# Mutations in a minibinder directed at an SprT-like domain-containing protein

Target, SprT-like domain-containing protein: MLRDRKRVIGTLDERIKLHQAAGDVLERMGASGIFSEEDIVSLQTAILGFLREPEPRLLGICSYSRDHRKATNAGERTWRILVKRSMIHDNDGELEATLYHEFLHAVLGHDEGHGQAFQNHEALWPLGR

Starting binder: MFNMKIIKIILRDPETGKPVGTVAAIIYPIFKGVVIFLYLADEDEEVLLEKKVKLKERDPRLIARAIRDFVREARRILEERRRQ

The structures and binding outcomes described here are all computational predictions, not measurements.

## The binder's N-terminal region

In trial 1, F2V+K51M, as a variant of the starting design, is predicted to be a much weaker binder. Phe2, in the binder's N-terminal loop, rests against target Leu26, Glu27, Ile40 and Gln44, whereas valine only grazes Glu27. Binder position 51 makes no persistent contact as lysine or methionine. Losing the ring's broad nonpolar surface is the likelier cause, although the mutations are not separated.

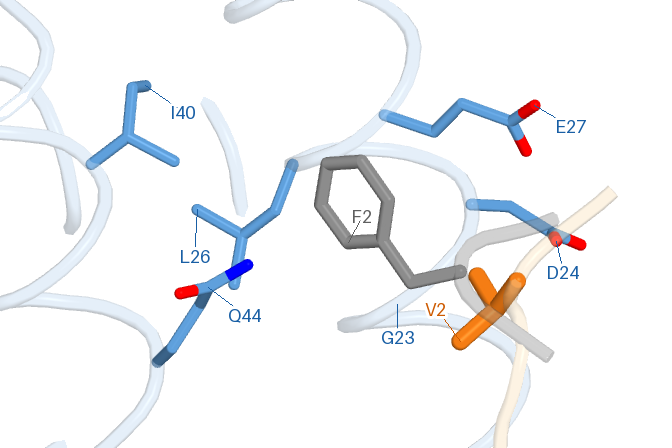
F2V beside target Gly23, Asp24, Leu26, Glu27, Ile40 and Gln44, with the old side chain gray, the new one orange and target residues blue. Only one of the repeated predictions is pictured each time, with dashes for its possible hydrogen bonds; a bond that most other predictions lack is treated as absent in the text.

In trial 2, making F2L+I6V sharply lowers predicted binding. Leu2 meets target Gly23 and Glu27, with a backbone hydrogen bond to the latter, but gives up Leu26, Ile40 and Gln44. On the binder's first strand, the shorter Val6 keeps target Ile16 and loses Gln20. Binder Glu45 also loses its hydrogen bond to the target's Asp13 backbone. Both replacements remain hydrophobic, which suggests that size and shape matter too.

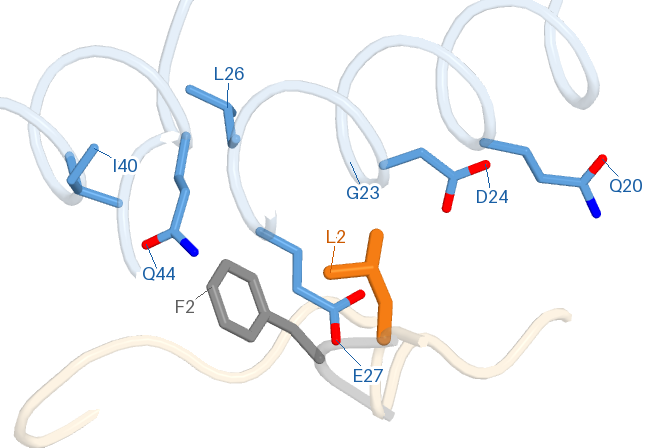
F2L beside target Gln20, Gly23, Asp24, Leu26, Glu27, Ile40 and Gln44.

## The second strand and the loops at positions 31 and 45

In trial 3, F31R is predicted to bind worse than the incumbent, still the starting design. The binder's Phe31 lies against target Glu37, and arginine replaces this packing with a salt bridge. Binder Tyr28 meanwhile leaves target Gln44 and hydrogen-bonds to the His19 backbone. A charge pair that competes with water may be worth less than the ring's contact.

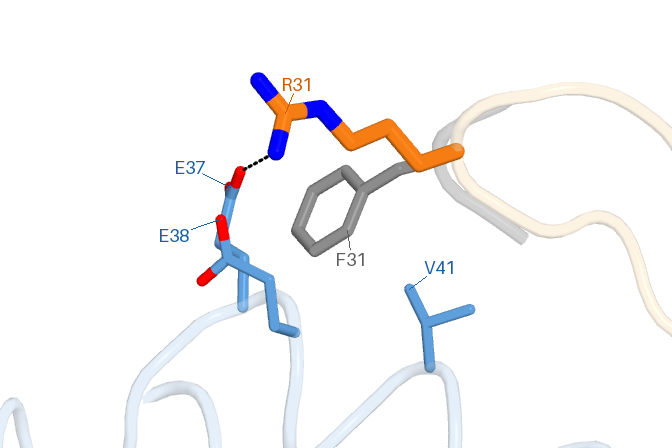
F31R beside target Glu37, Glu38 and Val41.

In trial 4, I26T+E45I appears strongly unfavorable to predicted binding. On the second strand, the smaller, polar Thr26 keeps target His19 but loses Ile16. Binder Glu45 forms a backbone-to-backbone hydrogen bond with target Leu12 and bonds to the Asp13 backbone, while Ile45 merely brushes Thr11 and Leu12. Losing even the main-chain bond suggests that the loop shifts. Binder Phe31 and Lys54 also lose their packing, and new contacts from binder Tyr28 and Phe37 apparently fail to compensate.

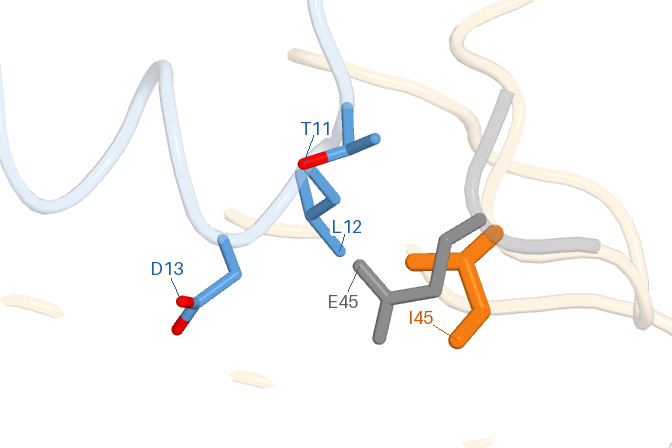
E45I beside target Thr11, Leu12 and Asp13.

In trial 5, the F31K variant is a weaker binder in the prediction. Like arginine, lysine trades the ring's packing on target Glu37 for a salt bridge, and binder Lys54 comes away from target Thr45. Complementary charge again seems a poor substitute for an aromatic surface.

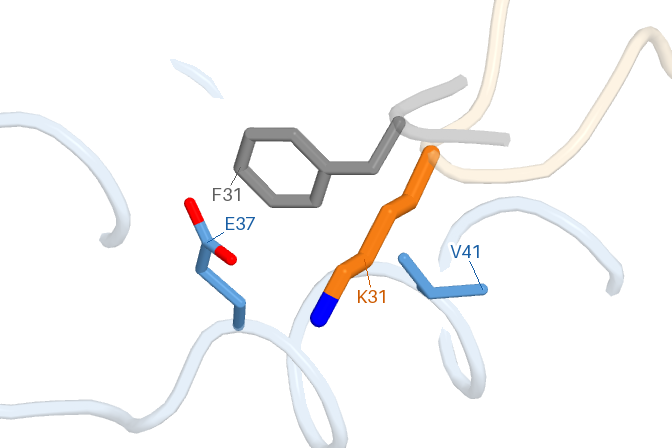
F31K beside target Glu37 and Val41.

## The interface margins and the third strand

In trial 6, making M1N raises predicted binding, and this variant becomes the incumbent. The binder's Met1 only skims target Glu27, and Asn1 has no lasting contact in this model. Elsewhere, binder Lys54 gains a salt bridge with target Glu76, while binder Val47 loses target Thr11. A polar residue may suit an exposed terminus, but any benefit at the interface looks indirect.

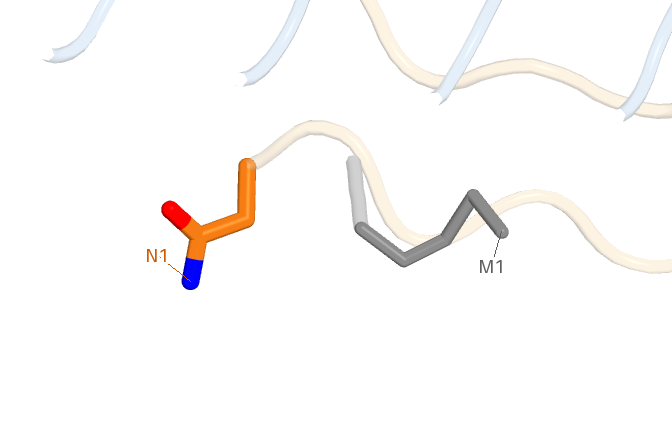
M1N, with the old binder superposed on the new pose and no target residue near enough to draw.

In trial 7, F31R, now on the Asn1 background, is predicted to bind far worse than the incumbent. This time Arg31 both packs against target Glu37 and forms the salt bridge. The contacts do not explain so large a loss, but the result again favors phenylalanine over a flexible cation.

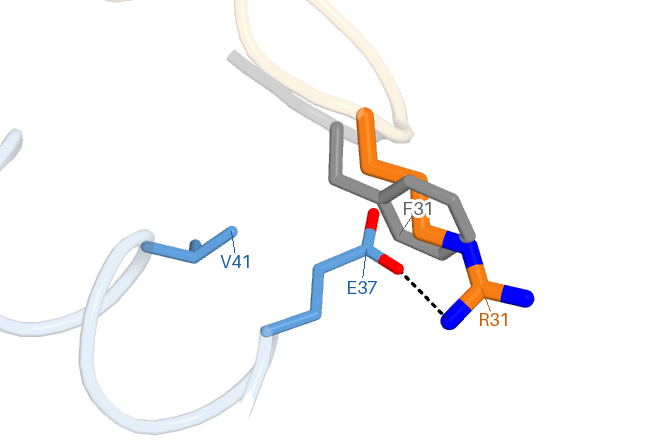
F31R beside target Glu37 and Val41.

In trial 8, V20A seems unfavorable to modelled binding. Neither valine nor alanine at this second-strand position touches the target consistently, so the contacts offer no explanation. Valine's greater preference for β-strands may help hold the binder's sheet in shape.

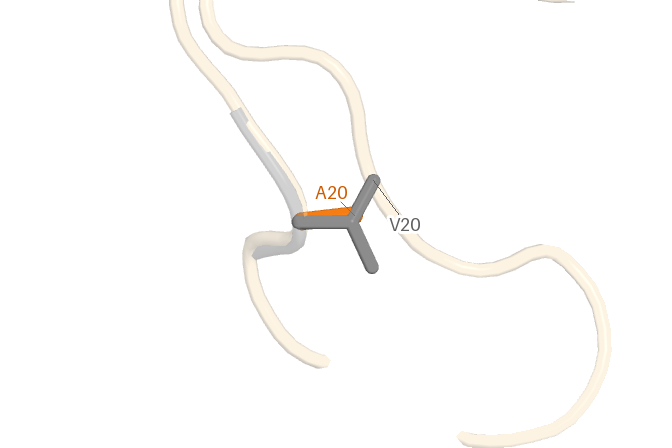
V20A, with no target residue near enough to draw.

In trial 9, F2M+V35L yields a much weaker predicted binder. The incumbent's Phe2 packs against target Glu27 and Gln44, whereas Met2 hardly reaches Glu27. On the third strand, Leu35 adds target Gln44 to valine's contact with Thr45. However, binder Phe37 and Lys54 both lose Thr45, and the salt bridge to target Glu76 disappears. Leucine may crowd its neighbors, or the missing ring may loosen the pose.

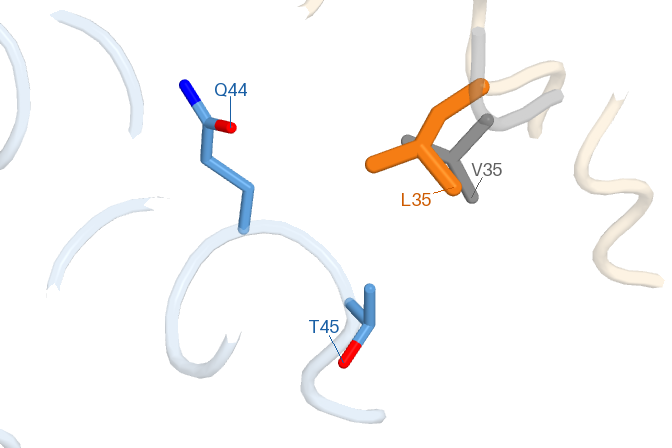
V35L beside target Gln44 and Thr45.

## The surfaces facing target Leu12, His19 and Thr45

In trial 10, introducing A24I+E45M makes predicted binding fall steeply. In the incumbent, Ala24 sits against target Leu12, and Glu45 packs on target Thr11 while hydrogen-bonding to the Leu12 and Asp13 backbone. The variant cannot be placed reliably on the target, so its contacts are unknown. Added bulk at position 24 and loss of the polar group at 45 are both plausible causes.

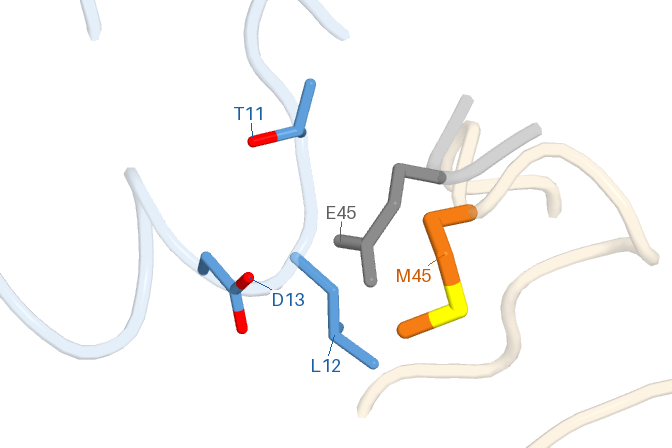
E45M beside target Thr11, Leu12 and Asp13.

In trial 11, F37H+K54I is computed to bind far worse than the incumbent. Binder Phe37 spans target His19 and Thr45, but the smaller, more polar histidine reaches only His19. Ile54, on the fourth strand, preserves lysine's packing on Thr45 but has no charge to pair with target Glu76. Either loss could contribute.

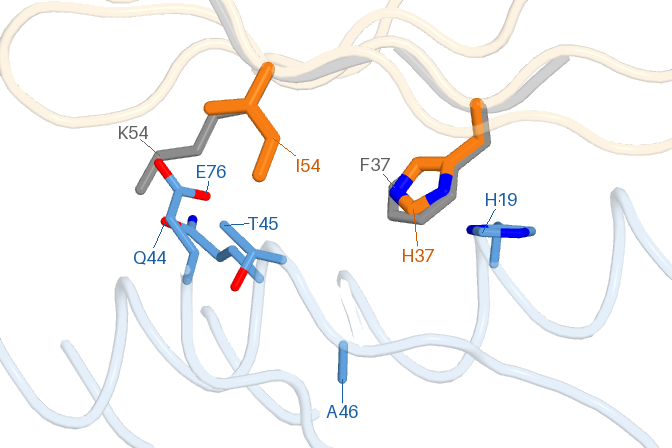
F37H+K54I beside target His19, Gln44, Thr45, Ala46 and Glu76.

In trial 12, E45Q+E80I appears inconsequential for predicted binding, and the incumbent stays. Gln45 reproduces glutamate's packing on target Thr11 and its hydrogen bonds to Leu12 and Asp13. Position 80, on the binder's helix, makes no regular contact before or after. Position 45 thus seems to need hydrogen-bonding ability more than negative charge.

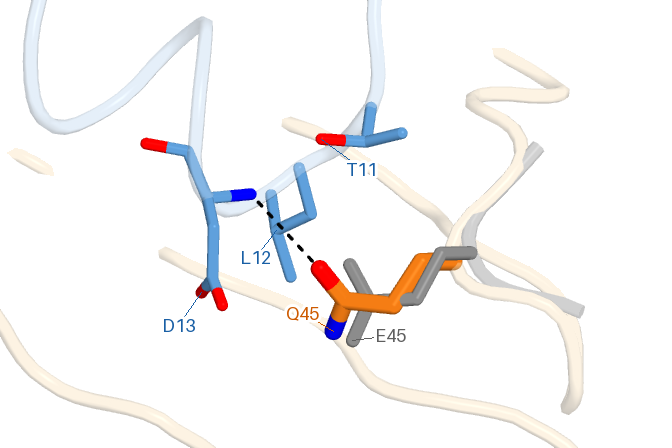
E45Q beside target Thr11, Leu12 and Asp13.

In trial 13, the M4H+F37N variant is expected to be a much weaker binder. Binder Met4 lies along target His19 and Gln20, while His4 scarcely touches Gln20. Asn37, like histidine before it, keeps His19 and loses target Thr45. Binder Ile6 leaves target Ile16, and binder Lys52 packs on Thr45 while moving its hydrogen bond from that residue's backbone to Ala46's. Together, the polar replacements probably cover the target's helices less well.

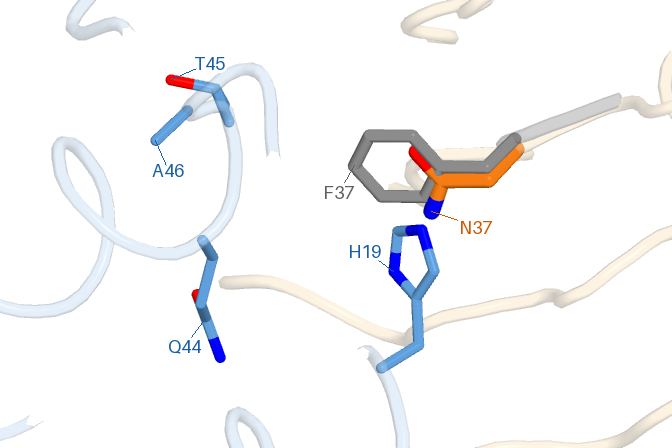
F37N beside target His19, Gln44, Thr45 and Ala46.

## The sheet near target Gln44 and Leu12

In trial 14, making Y28M+I30T increases predicted binding, and both mutations join Asn1 in the new incumbent. Met28 retains tyrosine's packing on target Gln44. In the adjoining loop, Thr30 keeps isoleucine's contact with Gln44 and adds target Val41. Between them, binder Pro29 gains a backbone hydrogen bond to Gln44. Slimmer side chains may let this segment settle closer, although neither mutation can be credited alone.

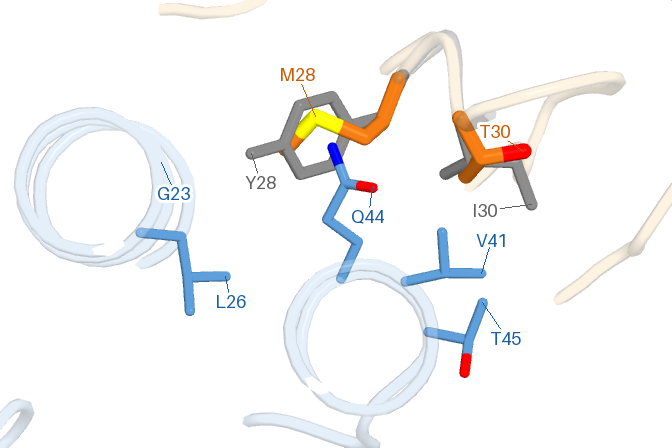
Y28M+I30T beside target Gly23, Leu26, Val41, Gln44 and Thr45.

In trial 15, A41V+L49A is predicted to bind far worse than the incumbent. Val41, on the third strand, still contacts target Leu12, and Ala49 loses only leucine's faint touch on target Arg5. However, binder Thr22 loses Leu12, and binder Glu45 no longer hydrogen-bonds to Leu12 or Asp13. The branched valine may push this target segment away, though shortening Leu49 could also disturb the binder's fold.

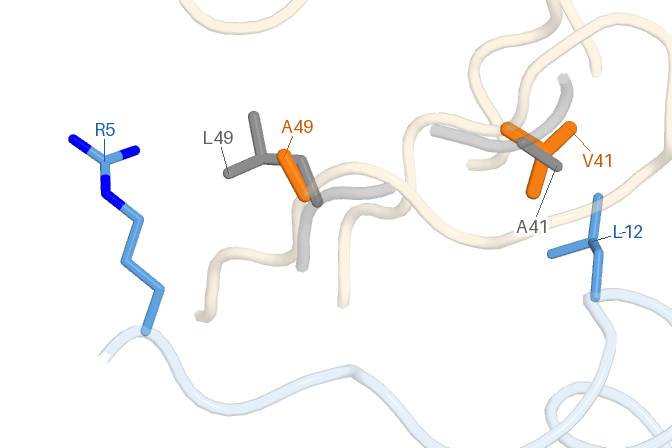
A41V+L49A beside target Arg5 and Leu12.

In trial 16, A24R+L49Y seems highly unfavorable to computed binding. Arg24 adds target Ile16 to alanine's contact with Leu12, but this puts a long, charged side chain against nonpolar residues. Tyr49 exchanges a marginal contact with target Arg5 for one with Asp4, and binder Met4 loses target Gln20. As with A24I, a preference for a small residue at position 24 is plausible but not isolated.

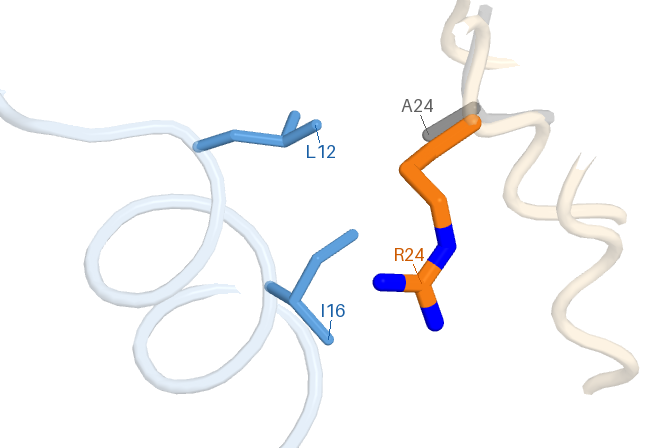
A24R beside target Leu12 and Ile16.

## What the predictions favor at this interface

The best design carries M1N+Y28M+I30T. It has a confidently modelled interface and is predicted to bind far better than the starting design.

Final binder: NFNMKIIKIILRDPETGKPVGTVAAIIMPTFKGVVIFLYLADEDEEVLLEKKVKLKERDPRLIARAIRDFVREARRILEERRRQ

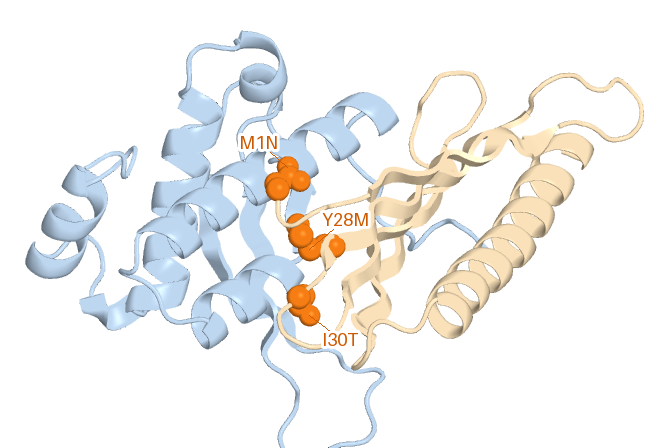
The whole final complex, with the target pale blue, the binder pale orange and side chains that differ from the start shown as orange spheres.

The predictions favor broad, mostly nonpolar coverage of the target's helices, though many of these preferences are inferred from paired mutations. Binder Phe2 covers target Leu26, Glu27, Ile40 and Gln44, and binder Phe37 spans target His19 and Thr45. Met4, Ile6 and Ile26 supply the binder's hydrophobic surface against target Ile16, His19 and Gln20. Binder Phe31 is preferred to a cation opposite target Glu37, and the binder's Met28 and Thr30 together suit the area around target Val41 and Gln44.

Near target Leu12, the models favor alanine at binder positions 24 and 41, with glutamate or glutamine at 45 to bond to the target backbone. They also favor Asn1 and Val20 in the binder, despite little direct contact. The binder's Tyr39, Glu50 and Lys54 add polar links to target His19, Arg15 and Glu76, respectively, although the first two go untested. The changes to avoid are replacing the interface phenylalanines, shrinking the hydrophobic side chains over the target's helices, adding bulk against target Leu12, and making binder position 45 nonpolar.